The starting design is a 63-residue, three-helix minibinder that lies against a Stf0 domain-containing sulphotransferase from Paracoccus.

Target: MFAFSTNRTPAMRLETVEIMSDNIFDPNADQGKYNYWTKVAAPSKTYAILFTPRSGSSWLTSILSKTQVLGTPEEWFNPSLMPRSSRDKGARNLDQFVEAISRHQCHGDIFGFEITYHQLMAVFKSTQDFIARFQDATFFWLTRDDIVAQGISLDKMVQTNVHHAAQSDARQIENSDTIYNYDAERIKGWICHIHAAETGTEKMIHDFGLSVMRLSYEEMTATGARGTASLIAETLGLENFILKDTLSDHRKIATRKNNEFAERFYAENAAFVDEINAARGEWRLRQS

Starting binder: MTKNEKVYALLVSFMKEVAPIKSKLYDDAFLSALKSNRKDGNITEEQYEELVKAFKEYVKKHQ

The two are predicted to dock like this:
Amino acid sequence: MFAFSTNRTPAMRLETVEIMSDNIFDPNADQGKYNYWTKVAAPSKTYAILFTPRSGSSWLTSILSKTQVLGTPEEWFNPSLMPRSSRDKGARNLDQFVEAISRHQCHGDIFGFEITYHQLMAVFKSTQDFIARFQDATFFWLTRDDIVAQGISLDKMVQTNVHHAAQSDARQIENSDTIYNYDAERIKGWICHIHAAETGTEKMIHDFGLSVMRLSYEEMTATGARGTASLIAETLGLENFILKDTLSDHRKIATRKNNEFAERFYAENAAFVDEINAARGEWRLRQS
Amino acid sequence: MTKNEKVYALLVSFMKEVAPIKSKLYDDAFLSALKSNRKDGNITEEQYEELVKAFKEYVKKHQ
Repeated sequence: MFAFSTNRTPAMRLETVEIMSDNIFDPNADQGKYNYWTKVAAPSKTYAILFTPRSGSSWLTSILSKTQVLGTPEEWFNPSLMPRSSRDKGARNLDQFVEAISRHQCHGDIFGFEITYHQLMAVFKSTQDFIARFQDATFFWLTRDDIVAQGISLDKMVQTNVHHAAQSDARQIENSDTIYNYDAERIKGWICHIHAAETGTEKMIHDFGLSVMRLSYEEMTATGARGTASLIAETLGLENFILKDTLSDHRKIATRKNNEFAERFYAENAAFVDEINAARGEWRLRQS
Repeated sequence: MTKNEKVYALLVSFMKEVAPIKSKLYDDAFLSALKSNRKDGNITEEQYEELVKAFKEYVKKHQ
């Protein structure tokens, strides 16, 4: 579809990106839809997963959603999706959307969402405005210790447009491996992008004195779906939380090419990796 | 979203995150990412030139 539309279609410009983040809401959205949601009970608990791309967030949100009692903690504040979702809820502004979505996507009296630092700044315009709306939320901060593997995963996703290996069939995964090529400078760029977002998140946590439960991709992988969901439920104050034995272990699968590229990157760029990891400092999760 | 649109939006967010850090490492990484994505055809020459210029302005604002 898009191949035919891009033959003469003007490429995106910086002002277009800024306009998109400034014009999320339709001022003519159907307030009848919004009014319906004002009559639905508000959640008693809210939680936010602060994360970076390719940190295991898809796996985490999938297992939490499948519990049916921990909300559906998806990217409800993704500015690319919000024009449609806000219109569907009849929301004409951010406050109406927060109210409507928290009630629509509430399970077990809990609303959960995940948000990157970029999404937070694009949608809420400041960390102060975000915290003003969510100061009573429980915060989780999801990071990945192996930032090289994370950067390669992001680079591959961007190059191949394959977002979730567990939701992709083997043919899509094989095709993505075929077309994905190595470029150390591109990988460095994505690693720095991830770390810059981590720095912004850390600053917000510090500036507002947030009490944050830290999660790591590596620890979640070791603990598994049941243990991870139980930890989150316990942090939310849910006593005697019981999970189905059939909770799907929907996890990212690194391919052989991903591993080969990571080994190559480590071998050829050790000084860069050491500098990045030193800059990530003591907040980087090591739970051993 | 097309690959071009997705990559362009990610580079814009990266640019806005990098300038306040005031780090040669991040500045060089951003500029290298621009060059690599132009070489790979993920952004146009016009987008590349726009973002290089915009980045220089962002760096000045955060001095």

The binder's first helix runs past the target's Met12 to Val17 stretch and along the helix bearing Trp190 and His193. Its second helix reaches target Asp183, Cys192 and Phe272, and its third meets target Ala11 to Leu14. All structures and binding effects here are predictions from computer-generated interfaces, not measurements.

## L10R and D40E

Suppose L10R and D40E are present. Does the design become a poorer binder? Yes, it is predicted to, and no reliable pose emerges. Binder Leu10 rests against target Trp190, a nonpolar contact that may not suit arginine. Glu40 keeps the charge of Asp40, which pairs with target Arg186. Either swap could be responsible.

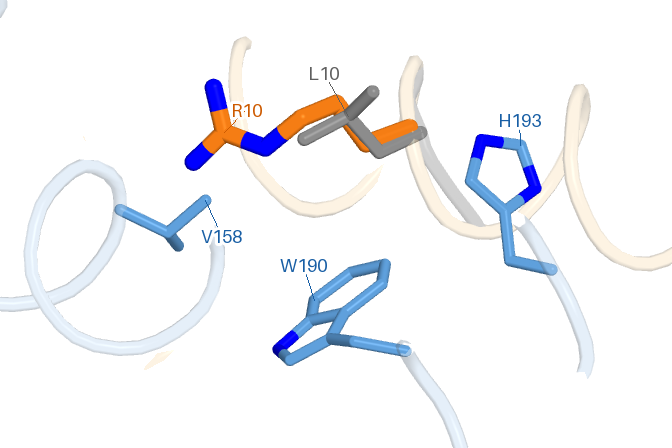
L10R overlaid on the earlier pose near target Val158, Trp190 and His193, with the old side chain gray, the new orange and target residues blue. Dashes in these pictures mark polar contacts in a single prediction; only those that persist from model to model count as bonds in the text.

## Y8R and L10P

Is the Y8R, L10P mutant better, worse or tied? Worse, by prediction, with its placement uncertain. It gives up the Tyr8 ring lying against target Met12, Arg13, Leu14 and Val17, while proline probably distorts the first helix.

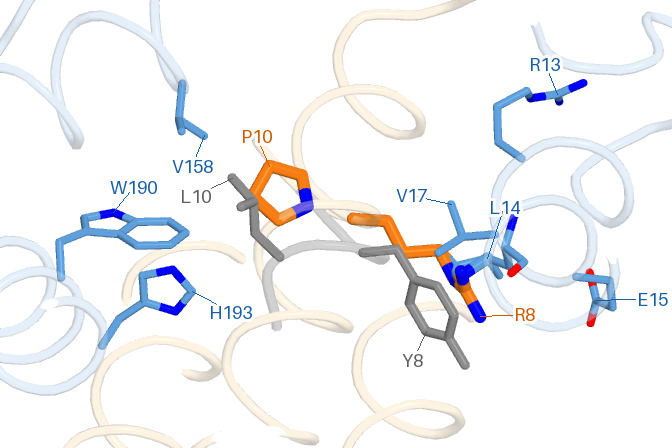
Y8R and L10P near target Arg13, Leu14, Val17 and Trp190.

## Y8F and E17Q

How do Y8F and E17Q affect affinity? Predicted affinity increases, making this the running best. Phe8 keeps tyrosine's packing but drops its hydrogen bond to the target's Leu14 backbone. Glu17 lies against target Ala196 and Ala197; neutral Gln17, perhaps easier to bury, hydrogen-bonds to the Ala197 backbone. Binder Ser13 and Asn42 also gain hydrogen bonds, to target His118 and Gln159 respectively.

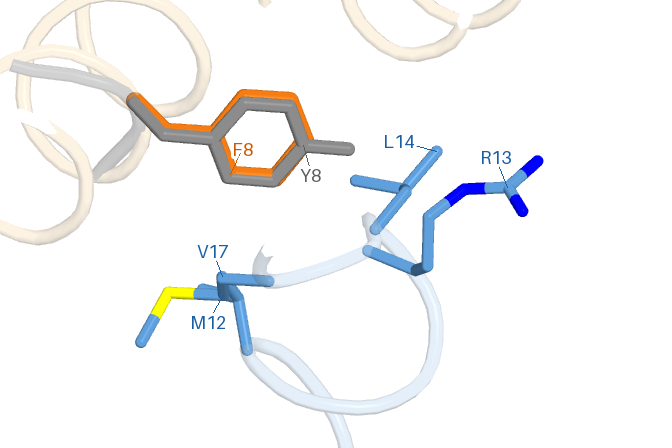
Y8F beside target Met12, Arg13, Leu14 and Val17.

## E5F and F14H

Is binding diminished with E5F and F14H? Yes, greatly, in the prediction, and the mutant has no dependable pose. In the running best, Glu5 touches target Met12, and Phe14 lies over target Gly189, Cys192 and His193. Both contacts are altered, so the cause is unclear.

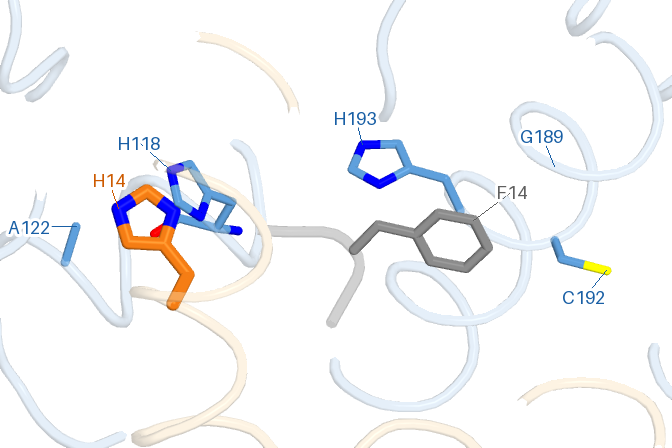
F14H overlaid on the earlier pose near target Gly189, Cys192 and His193.

## E5R and L25V

With E5R and L25V, is binding tightened or loosened? Loosened, as modelled. Arg5 still touches target Met12. On the second helix, Leu25 spans target Phe272, Glu275 and Ile276, whereas shorter Val25 reaches only Phe272. That lost packing is a plausible cause, though the charge reversal may contribute.

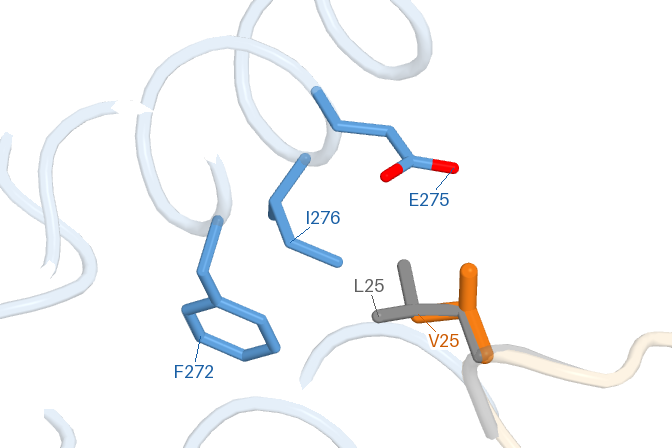
L25V beside target Phe272, Glu275 and Ile276.

## K6R and F8K

Should K6R and F8K go forward into affinity maturation? No; they are predicted to undermine binding badly, leaving no convincing pose. Arginine keeps the charge of Lys6 but may not reproduce its hydrogen bonds to target Asn161 and His163. Lys8 replaces a ring with a charged chain beside the target's largely nonpolar patch.

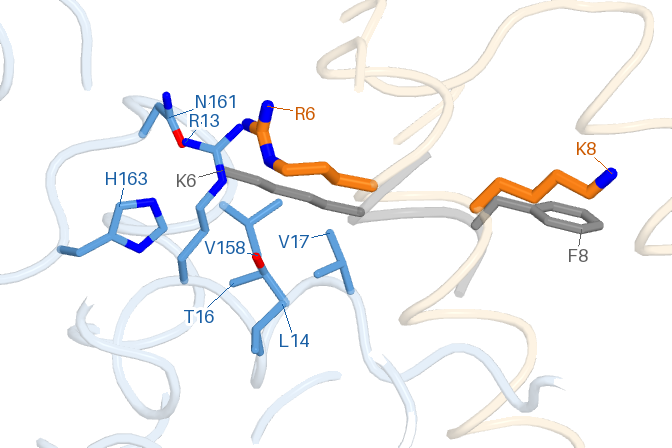
K6R and F8K near target Leu14, Val17, Asn161 and His163.

## Y26F and D40F

Suppose the binder carries Y26F and D40F. Is it a poorer binder? No, a better one by prediction, and it becomes the running best. Phe26 loses tyrosine's hydrogen bond to target His195 but still packs there and on Cys192, adding Ala196. Phe40 gives up the salt bridge to target Arg186 and rests against target Asp183, removing a like-charge pairing. Either change could help.

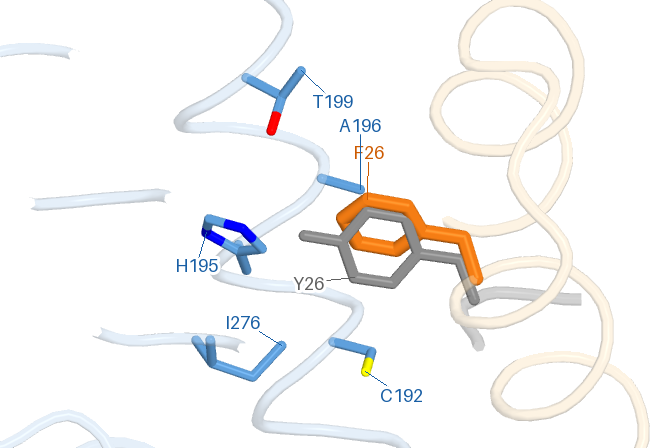
Y26F beside target Cys192, His195 and Ala196.

## N4Q and F8Y

Does the N4Q, F8Y mutant come out better, worse or level? Worse, as computed. Asn4 only grazes target Ala11 and Met12, and Gln4 makes no lasting contact. Tyr8 restores the hydrogen bond to the target's Leu14 backbone with the same packing partners. The contacts do not explain the decline, but regaining that bond does not ensure a gain.

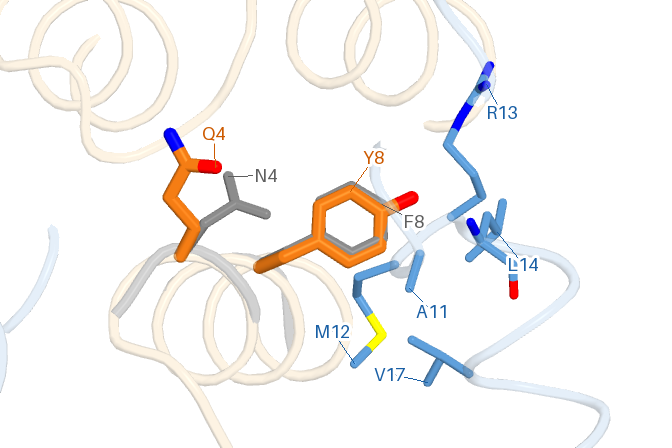
N4Q and F8Y beside target Ala11 to Leu14 and Val17.

## A33L and E50N

What do A33L and E50N do to affinity? Predicted affinity decreases. Ala33 just brushes target Gly189, while Leu33 packs there and against Arg186 and Trp190. On the third helix, Asn50 bonds to the target's Met12 backbone but loses glutamate's salt bridge to target Arg13 and backbone bond to Leu14. Binder Leu11 also leaves target Trp190, so the losses may outweigh the new packing.

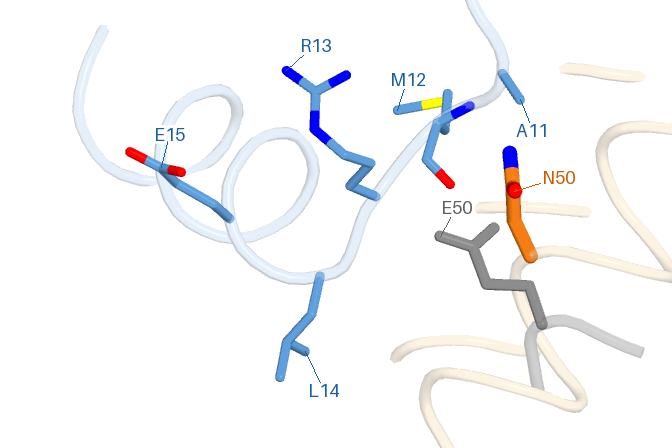
E50N beside target Met12, Arg13 and Leu14.

## I21F and S36N

Do I21F and S36N diminish binding? Yes, sharply, according to the prediction, which finds no trustworthy pose. Ile21 fits against target Ala196 and Thr199, and Ser36 hydrogen-bonds to target Asp183. Both replacements are larger and could crowd these sites.

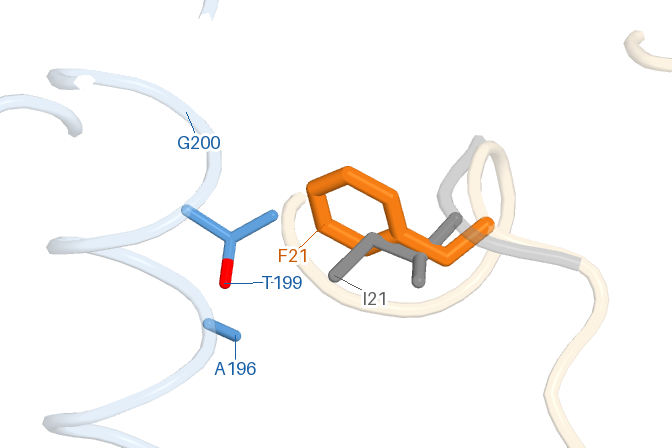
I21F near target Ala196, Thr199 and Gly200.

## F8D and Q47I

Do F8D and Q47I tighten or loosen binding? They loosen it greatly, as modelled, and the pose is unresolved. Asp8 offers a small charged group where a ring covers target Leu14 and Val17. Isoleucine's side chain cannot replace the hydrogen bond from Gln47 to the target's Met12 backbone.

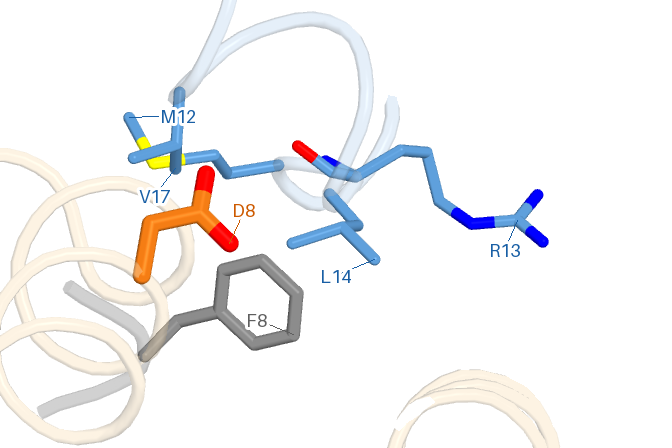
F8D overlaid on the earlier pose near target Met12, Arg13, Leu14 and Val17.

## M15K and Q47Y

Are M15K and Q47Y worth carrying forward? No; predicted binding falls steeply, with no credible pose. Lys15 brings charge to where methionine touches target Leu14, and tyrosine may be too bulky for glutamine's place beside target Ala11 and Met12.

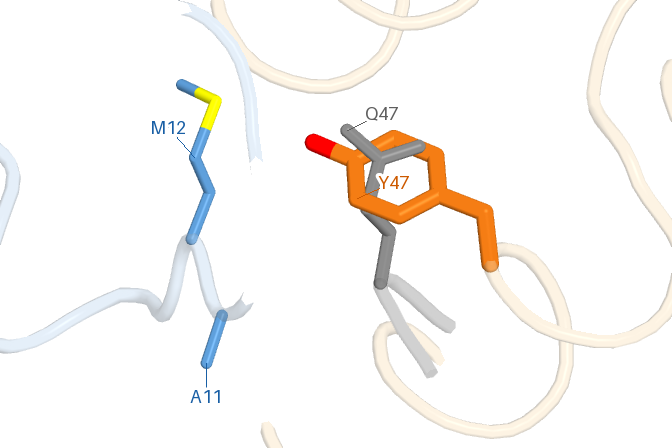
Q47Y near target Ala11 and Met12.

## F14V

Suppose F14V is the only swap. Is the binder poorer? Yes, far poorer by prediction, and it cannot be placed reliably. Valine probably cannot cover target Gly189, Cys192 and His193 as the ring does, and it has no polar group to offer instead.

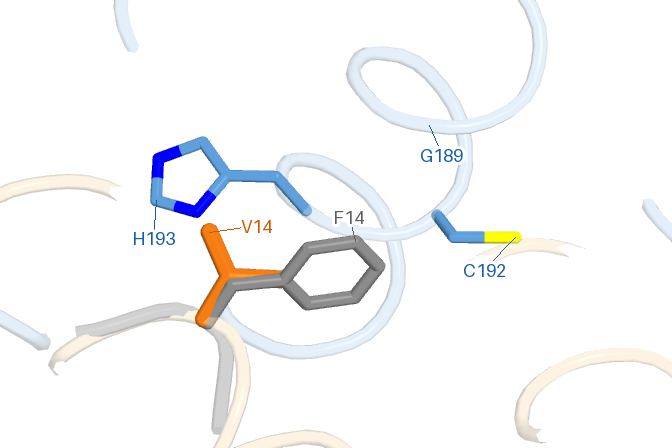
F14V near target Gly189, Cys192 and His193.

## F14L and Q47M

Is the F14L, Q47M mutant better, worse or tied? Far worse, as computed, again without a secure pose. Leu14 on the binder stays nonpolar but lacks the flat face that meets target His193. Met47 lacks the amide that bonds to the target's Met12 backbone. Their effects cannot be separated.

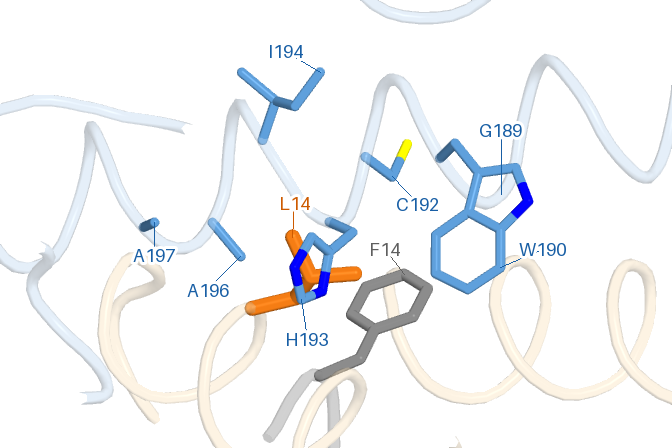
F14L overlaid on the earlier pose near target Gly189, Cys192 and His193.

## F8L

How does F8L alone affect affinity? Predicted affinity drops heavily, and no firm pose remains. Since leucine is also nonpolar, the target patch from Met12 to Val17 seems to need the breadth of an aromatic ring.

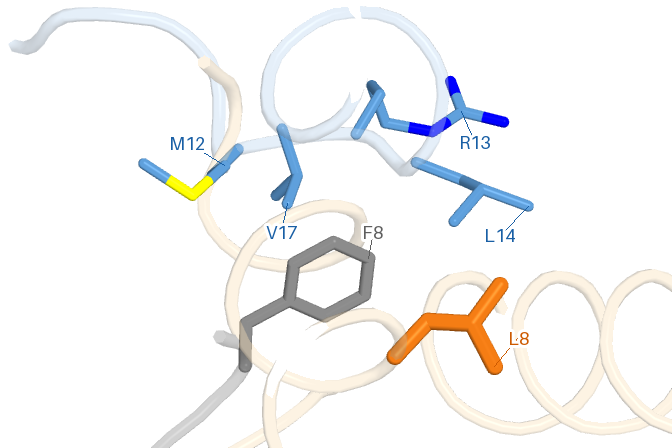
F8L overlaid on the earlier pose near target Met12, Arg13, Leu14 and Val17.

## F14S

Is binding diminished by F14S? No; it is predicted to be greatly enhanced, and this mutant becomes the running best. Ser14 gives up the ring's packing on target Gly189 and Cys192 but hydrogen-bonds to His193. Binder Gln17 gains a bond to the target's His118 backbone and Phe26 reaches target Ile276, although Lys39 loses its salt bridge to target Asp183. A small hydroxyl side chain may let the helices settle differently while supplying a bond that valine and leucine cannot, and that bulkier histidine may be poorly placed to make.

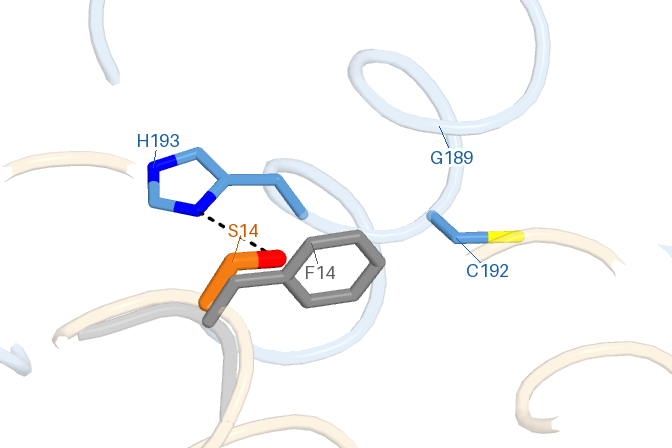
F14S beside target Gly189, Cys192 and His193.

## S23N and R38K

With S23N and R38K, is binding tighter or looser? Neither, as far as the prediction can tell, so the running best stands. Loop residue Asn23 adds a hydrogen bond to target Glu275 that serine lacks, and position 38 makes no sustained contact either way. Binder Lys6, Ser14 and Gln17 lose bonds to the target, perhaps cancelling the gain.

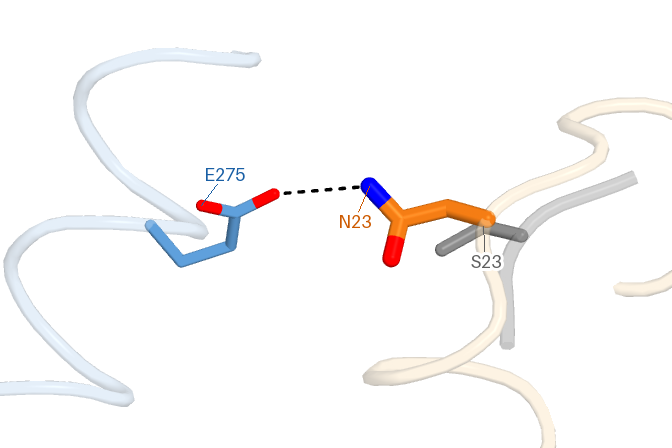
S23N beside target Glu275.

## What the target wants

The best design overall carries Y8F, S14 in place of Phe14 (F14S), E17Q, Y26F and D40F. It is predicted to bind far better than the start, with a confidently modelled interface.

Final binder: MTKNEKVFALLVSSMKQVAPIKSKLFDDAFLSALKSNRKFGNITEEQYEELVKAFKEYVKKHQ

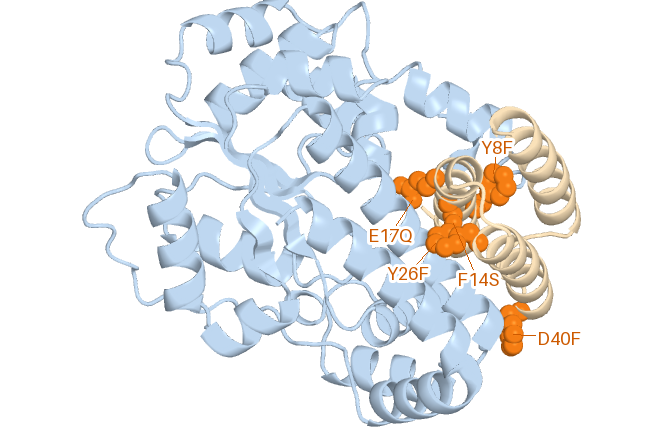
The final complex, with the target pale blue, the binder pale orange and side chains that differ from the start as orange spheres.

The predictions favor an aromatic ring at binder position 8, against target Met12 to Val17, and serine at 14, bonded to target His193. These have the clearest support, from single swaps; leucine at 8 and valine at 14 are the clearest things to avoid.

The remaining evidence comes from paired swaps and is less certain. It favors neutral Gln17 near target Ala197, Phe26 against target Cys192 and His195, and Phe40 rather than an acid beside target Asp183. It also favors keeping nonpolar Leu10, Met15, Ile21 and Leu25, along with the hydrogen bonds of Lys6, Ser36, Gln47 and Glu50. Designs fare worse in the predictions when they put charge at positions 8, 10 or 15, proline in the first helix, or extra bulk at 21 and 36.